Student: The site on this target, a bacterial protein annotated as containing a putative restriction endonuclease domain, features a tryptophan on a helix. How does an 89-residue minibinder meet it?

The target sequence is MIEAPIPTLPPLELPTEDDIPMENAWHRMQMDLLIESLLYYWRDRNDFFVGGNMFIYYSLEQAQSVVEGRPLYRGPDFFVVKGVDGSKPRDCWIVWAEGGRYPDVIIEFLSPTTAENDRTVKKALYEQVFGTEEYFWYDPLTQELKGFELVRGHYKPKRANRQGWLWSEMLEAWLGVWEGEYQRRQLAWLRMYDREGQLIPTYAEAAVQQAEAERLRAEAERLRAERAEAELQRLKAMLREHGIEQESSTNGGI

The starting binder is MSKQEELLEKIKEFLFELSGGEEPKLEHFQPDEDGSLRLSYMSKDKLFRVFIDEDAEAVLMVNHKNGRYKKYEAYLEDGELVAKLLSES

Co-folded model of the target and the binder:
């Protein structure tokens, strides 16, 4: 992948990763599930970037802290930036190299070691420094889903619908808990639902759904062909009987 | 000229002063369905993000590359810009 240039910073190389992996396998799978679903949902557009578990560089002080191995901040578990060329490869998000663009949506997946920080310190960072339009967190242990929207510079809590889902204006989708199997794990996953309330599939799930629809259509066409052939044979039999009867009665098949 | 346009022109003068006399470059402009406007401007060391609602009241976020920020509420009073500091690092 091609790194983004940093034309206004001192001559130093910005790390795109470190030796600290995501906290556990669930975090990686949850991030991938959302990314794969959004890529399917917005498959006909290229004006967004979706990522996660990657550095966001937003100041010289913070960038220097990462270079020194004591990062003041790394990045969110999941984020979306709208209004950018989505095909440009990025190994990190560099605000100054992206026209001053910060994430429009951030979702943090809570863990016992990060929950307090995500609810307090990161919330303040996203509200006051990033100005991120929507911030959500999801705790898989309690299934707590919370969301905030930025209104006149301050986060206001989002209200859930009857199903406990939160509407995201930025994603144009409901965020909600879905109990099901993903990557062989039966868990309570955070997923997206469209405006009509239909689960937004991953690309793989959509391919399976399309294959089943094609199988059902082919079976329907087979049954229609069988019925049409049976009707044709019935009509042929009726024509033979009618011609045979007419030949017998008129002695002439005229 | 609309009240939003008048406010924006005064805000741009304020941004010019905050940039130390450098004209900030417009990087992003988005009108919203409710009539509000979102704009981003950039100078050498500052990012300015402007939100103007349909009643011509604005929030201005100023982010310095060193990580410091200031947030203002802005509006016109008797044709003059009022910019109130809401928060800062």
């Amino acid at each position: 992948m091609i790194e983004a240039p940093i034309p206004t910073l001192p001559p130093l190389e910005l790390p795109t990763e470190d030796d600290i992996p995501m906290e556990n396998a669930w975090h990686r799978m949850q991030m991938d599930l959302l990314i794969e679903s959004l890529l399917y949902y917005w498959r006909d557009r290229n004006d967004f970037f979706v990522g996660g578990n990657m550095f966001i560089y937003y100041s010289l002080e913070q960038a220097q802290s990462v270079v020194e191995g004591r990062p003041l901040y790394r990045g969110p578990d999941f984020f979306v930036v709208k209004g950018v060329d989505g095909s440009k490869p990025r190994d990190c998000w560099i605000v100054w190299a992206e026209g001053g663009r910060y994430p429009d949506v951030i979702i943090e997946f809570l863990s016992p070691t990060t929950a307090e920080n995500d609810r307090t310190v990161k919330k303040a960072l996203y509200e006051q420094v990033f100005g991120t339009e929507e911030y959500f967190w999801y705790d898989p242990l309690t299934q707590e889903l919370k969301g905030f929207e930025l209104v006149r510079g301050h986060y206001k809590p989002k209200r859930a619908n009857r199903q406990g889902w939160l509407w995201s204006e930025m994603l144009e989708a409901w965020l909600g808990v879905w109990e099901g199997e993903y990557q062989r794990r039966q868990l309570a996953w955070l997923r997206m639902y469209d405006r009509e309330g239909q689960l937004i599939p991953t690309y793989a799930e959509a391919a399976v759904q399309q294959a089943e629809a094609e199988r059902l259509r082919a079976e329907a066409e087979r049954l229609r062909a069988e019925r049409a052939e049976a009707e044709l044979q019935r009509l042929k039999a009726m024509l033979r009987e009618h011609g045979i009867e007419q030949e017998s009665s008129t002695n002439g098949g005229i | 000229m609309s009240k939003q346009e008048e406010l924006l022109e005064k805000i741009k003068e304020f941004l010019f002063e905050l940039s130390g006399g450098e004209e900030p470059k417009l990087e992003h402009f988005q009108p919203d369905e409710d009539g509000s406007l979102r704009l981003s401007y950039m100078s050498k060391d500052k990012l300015f993000r402007v939100f103007i609602d349909e009643d011509a009241e604005a929030v201005l976020m100023v982010n310095h590359k060193n990580g410091r920020y200031k947030k203002y509420e802005a509006y016109l009073e008797d044709g003059e810009l009022v910019a109130k500091l809401l928060s800062e690092s």

Tutor: Binder M42, L47 and K65 gather around that tryptophan, target W96. The binder's strands also reach the target's G99–Y102 loop, its E127–E133 stretch and R152. All structures and binding outcomes here are computed, with nothing measured. Each design edits the parent, meaning the best binder so far.

Student: What is the expected outcome of E57->F, on the binder's fourth strand?

Tutor: Probably much stronger binding. E57 forms a salt bridge with target R152, while F57 packs against that arginine, and binder V59 gains contact with target G153. An aromatic face can lie against arginine's flat, charged end, which may be worth more than a salt bridge competing with water. This design becomes the parent.

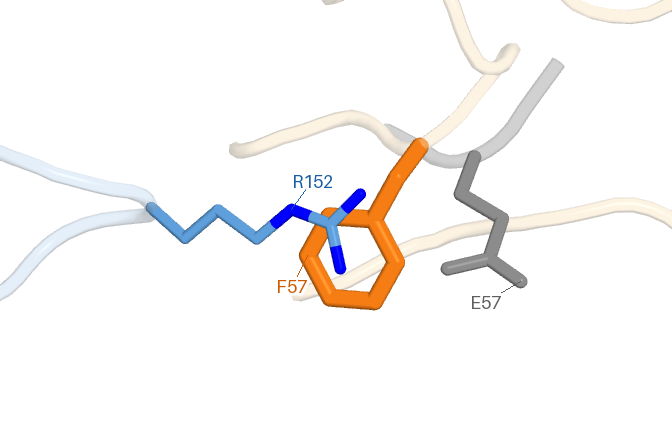
E57->F beside target R152, with the old side chain gray, the new one orange and target residues blue. Each close-up shows one of several predicted models, with close polar atoms joined by dashes; the text goes by what most predictions agree on, which may be fewer bonds.

Student: Does the loop edit D45->N strengthen binding?

Tutor: No, predicted binding roughly matches the parent's. D45 has no stable contact with the target, and N45 only grazes target W96, so the charge here seems to matter little. The parent stays.

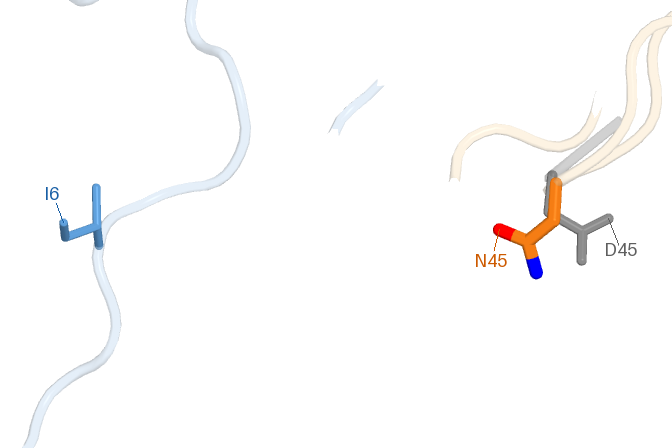
D45->N, shown with target I6.

Student: With R49->W, N63->L and N66->Y, would the binder hold on more firmly?

Tutor: No, far less firmly in the prediction, with no reliable bound arrangement. In the parent, R49 on strand three packs against target Y102 and hydrogen-bonds to the backbone of target V129 and F130. N63 on strand four also bonds to that V129 backbone, while loop residue N66 is peripheral. Losing those polar anchors is a plausible cause, but the edits cannot be separated.

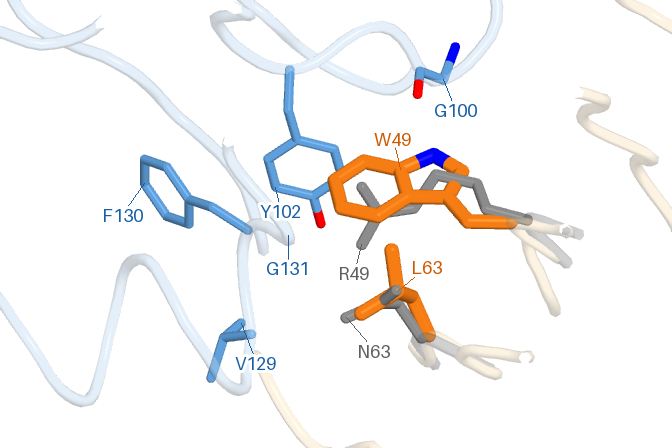
R49->W and N63->L laid onto the parent's pose, near target Y102, V129 and F130.

Student: Should F57->R go into affinity maturation?

Tutor: No, it is predicted to undermine binding severely. The ring against target R152 gives way to a positive charge close to another positive charge, so lost packing and repulsion probably both contribute. F57 stays.

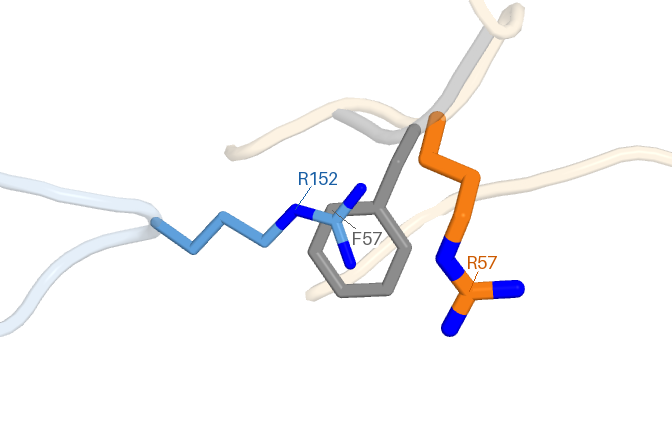
F57->R next to target R152.

Student: What should we expect from M61->Y and Y69->W, on strands four and five?

Tutor: Probably improved binding. Y61 keeps methionine's packing on target Q128, V129 and G131 and adds a hydrogen bond to the backbone of target E127. W69 covers target Q128 and V129, as the tyrosine does. Binder N63 gains a bond to target Y102, while binder R49 and K71 lose backbone bonds to target V129 and E127, respectively. Broad rings may suit this helix end, though neither edit earns the credit alone. Both carry forward.

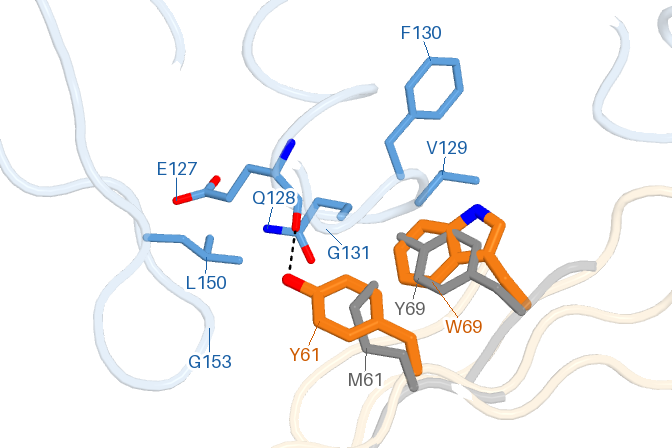
M61->Y and Y69->W by target E127, Q128, V129 and G131.

Student: Does L47->E, on strand three, make binding stronger?

Tutor: No, modelled binding weakens sharply. L47 nestles against target W96, G100 and Y102. Glutamate keeps only the Y102 contact, adding a hydrogen bond there, and binder K65 also loses its packing on target W96. The new bond apparently cannot pay for putting a charge in a greasy patch.

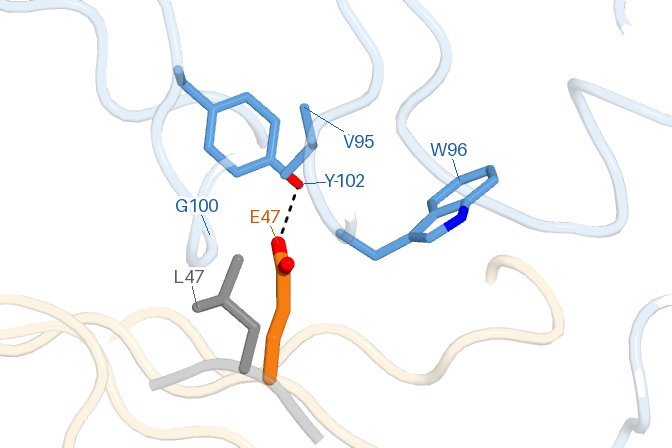
L47->E among target W96, G100 and Y102.

Student: Would R38->P, K46->Q and K71->Y give a firmer grip?

Tutor: No, a much looser one is predicted, and the binder finds no convincing placement. R38 on strand two normally forms salt bridges with target D104 and E133. K71 on strand five bonds to target Q128 and the G153 backbone, while K46 just brushes target W96. Proline removes those bridges and may distort the strand, but the other edits could share the blame.

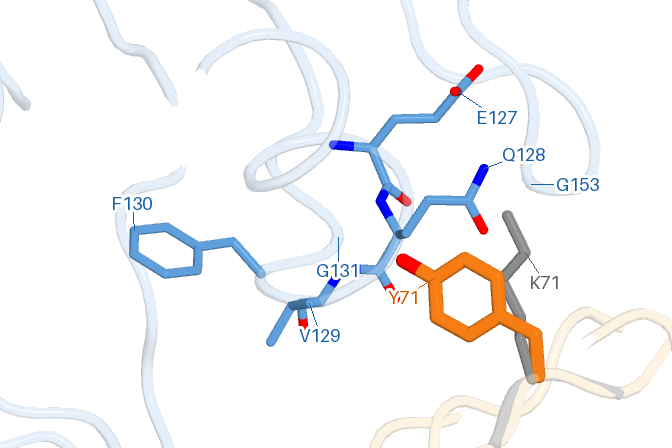
K71->Y laid onto the parent's pose, near target Q128 and G153.

Student: Are E27->K and F57->L worth taking into maturation?

Tutor: No, they seem to cost a great deal of predicted binding. Position 27, on strand one, still packs on target G99, and L57 still packs on target R152, so the contacts do not explain the drop. Leucine may be a poor substitute for a ring, but the charge reversal could matter too.

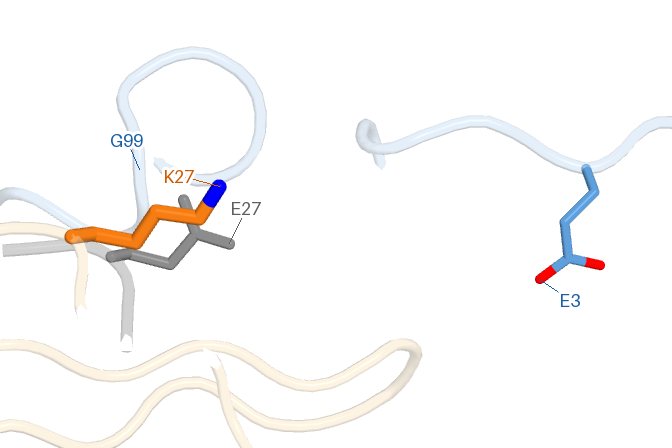
E27->K with target G99 and E3.

Student: What is the likely result of M42->T, F57->L and G67->D?

Tutor: Probably greatly diminished binding. On strand two, the shorter T42 loses methionine's packing on target W96 and G99. L57 still touches target R152. Where G67 on strand five skims target S59, aspartate presses against S59 and the like-charged target E61. The binder shifts, losing its H28 bond to target R101 and its K65 packing on target L60. Any of these edits could contribute.

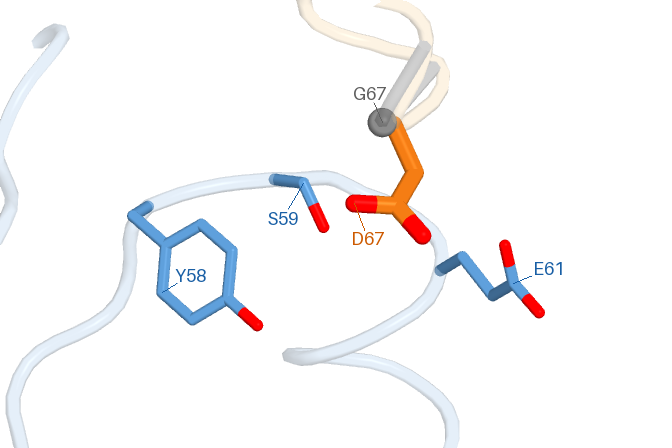
G67->D beside target S59 and E61.

Student: Do H28->N, M42->A and L47->K bring stronger binding?

Tutor: No, computed binding falls steeply, leaving no trustworthy pose. In the parent, H28 on strand one packs against and bonds to target R101, while M42 and L47 cover target W96. Stripping that nonpolar cover is a plausible cause, consistent with L47->E, although nothing isolates it here.

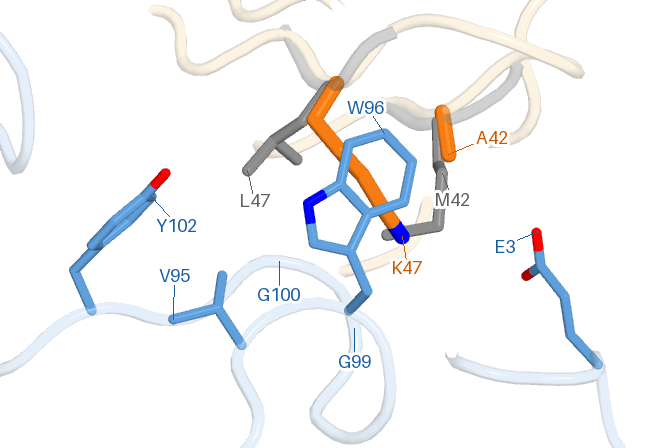
L47->K and M42->A laid onto the parent's pose, around target W96, G99 and Y102.

Student: With R38->M and D45->N, would the binder hold more tightly?

Tutor: No, far less tightly by prediction, and its position becomes uncertain. D45 only grazes target W96, and D45->N alone makes little difference in an earlier parent. That points to R38->M, since methionine cannot form salt bridges with target D104 and E133.

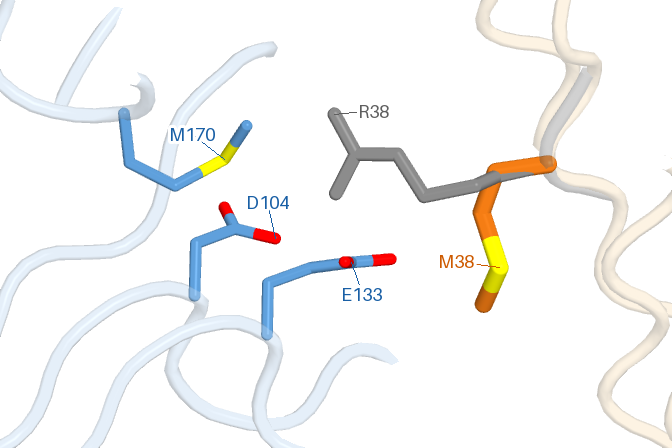
R38->M laid onto the parent's pose, by target D104 and E133.

Student: Should maturation include D45->S and V59->E?

Tutor: No, expected binding drops heavily, with no dependable pose. V59 on strand four packs against target R152 and G153, whereas D45 is marginal. Glutamate might look like a partner for arginine, but this spot may need a compact nonpolar group. That is tentative, since neither edit appears alone.

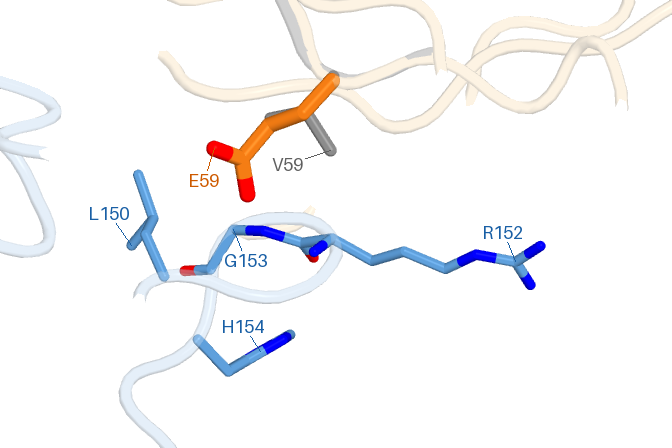
V59->E laid onto the parent's pose, near target R152 and G153.

Student: What outcome is expected from H28->W, R49->K and F51->K?

Tutor: Probably better binding. W28 keeps the packing on target R101 and trades histidine's bond to it for one to the target's G99 backbone. K49 retains arginine's bonds to the backbone of target F130 and G131, without its Y102 packing. Also on strand three, K51 packs on target E133 as phenylalanine does, and adds a salt bridge.

Elsewhere, binder S40 gains a bond to the target's G99 backbone and binder K71 packs on target Q128. Binder L47 loses target G100 and Y102, and binder K65 loses target W96. Better polar pairing may outweigh those losses, but the credit is shared. All three edits enter the parent.

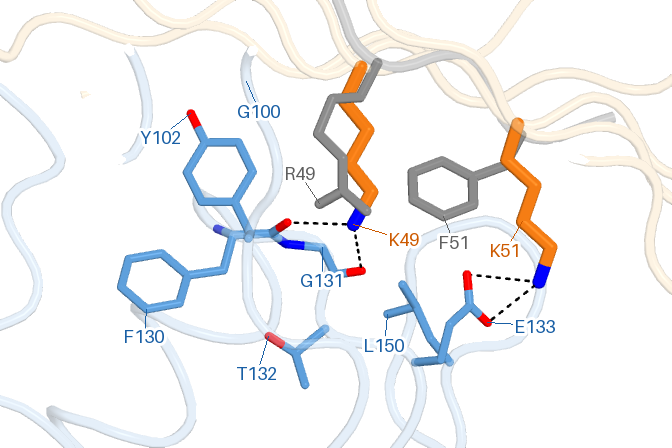
R49->K and F51->K near target F130, G131 and E133.

Student: Do the loop edits E33->S and K65->R improve on that?

Tutor: No, predicted binding is about level. S33 replaces a like-charge approach to target E169 with a hydrogen bond. R65 keeps the backbone-to-backbone bond with target L60 and adds packing on target W96. Both look helpful, so the contacts leave the tie unexplained. The parent stays.

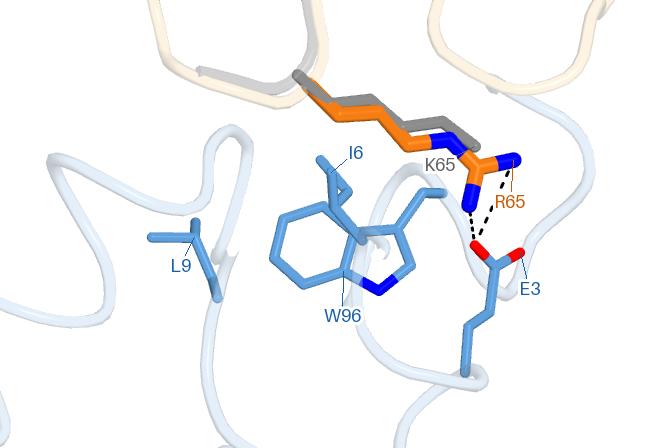
K65->R with target W96, I6 and L9.

Student: Would E27->S and K51->H tighten the hold?

Tutor: No, the modelled hold is about as firm as before. S27 adds a bond to the backbone of target G99, but binder W28 and S40 lose theirs. H51 gives up the salt bridge and scarcely reaches target E133. Either the changes offset each other or that bridge is dispensable. Neither edit is kept.

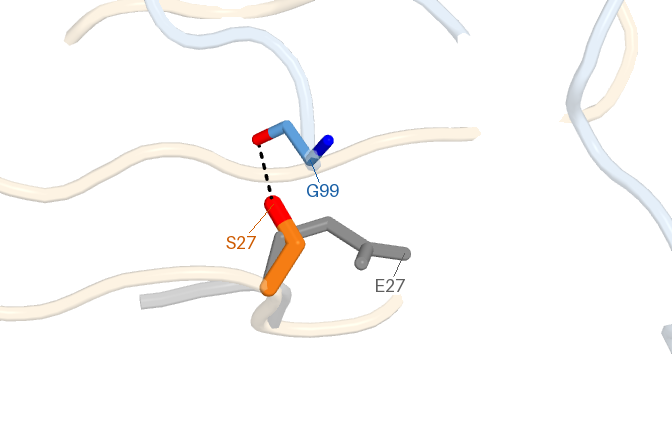
E27->S beside target G99.

Student: Do K49->E and N63->T belong in maturation?

Tutor: No, they are predicted to damage binding badly, and no credible pose emerges. In the parent, K49 bonds to the backbone of target F130 and G131, and N63 to target Y102 and the V129 backbone. Glutamate cannot donate to backbone carbonyls, and threonine may be too short. This echoes the earlier loss at these positions, again without separating them.

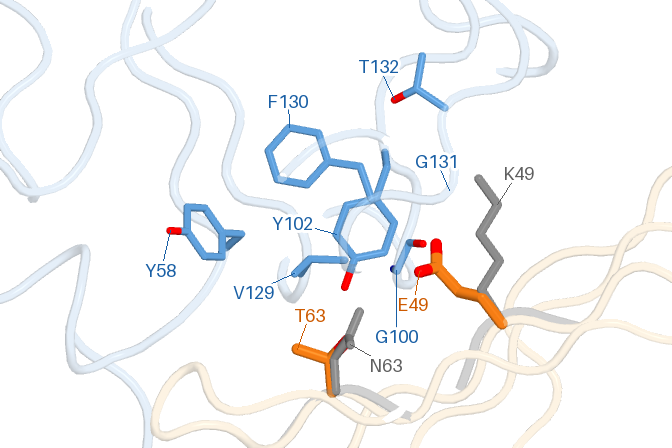
K49->E and N63->T laid onto the parent's pose, near target Y102, V129, F130 and G131.

Student: What is the forecast for W28->F and K65->I?

Tutor: Probably unchanged binding. F28 still packs on target R101 but cannot bond to the target's G99 backbone, and binder S40 loses its bond there too. I65 packs on target L60 and W96 while keeping the backbone bond to L60, which needs no particular side chain. Extra packing may balance the lost bonds. The parent stays.

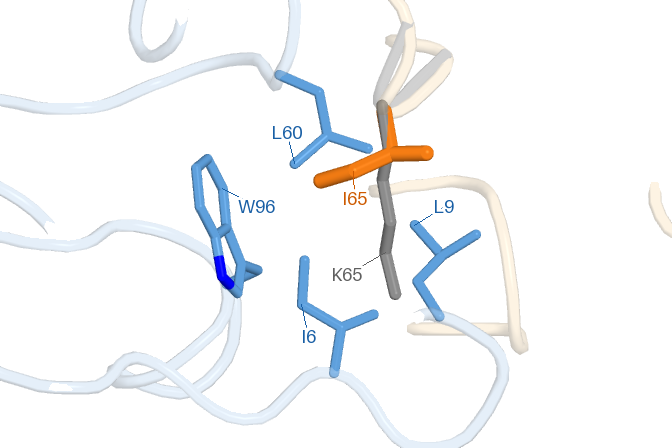
K65->I with target L60 and W96.

Student: Which design comes out best overall?

Tutor: The one combining H28->W, R49->K, F51->K, E57->F, M61->Y and Y69->W. It is predicted to bind far better than the start, with a confidently modelled interface.

Its sequence is MSKQEELLEKIKEFLFELSGGEEPKLEWFQPDEDGSLRLSYMSKDKLFKVKIDEDAFAVLYVNHKNGRWKKYEAYLEDGELVAKLLSES

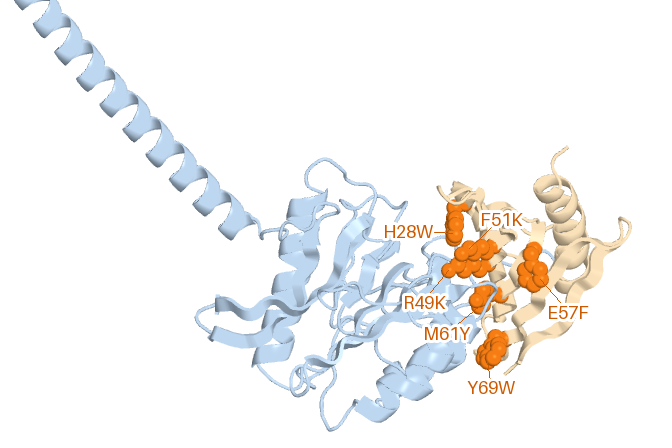
The final complex, with the target pale blue, the binder pale orange and side chains that differ from the start as orange spheres.

Student: So what does this target want from a binder?

Tutor: The predictions favor an aromatic ring at binder 57 against target R152, with a small nonpolar neighbor at 59. They favor nonpolar side chains at binder 42 and 47 over target W96, and a positive residue at 38 facing target D104 and E133. The target's V129–G131 backbone appears to want hydrogen-bond donors, such as lysine or arginine at binder 49 and asparagine at 63. Tyrosine at binder 61 and tryptophan at 69 together suit target Q128 and V129, and a ring at 28 suits target R101.

Binder positions 27, 33, 45, 51 and 65 look more forgiving, at least of some edits. The predictions argue most clearly against a positive charge at 57 or a negative one at 47. From combined edits, they also caution against shrinking 42, charging 59, or removing the charge at 38 and the donors at 49 and 63.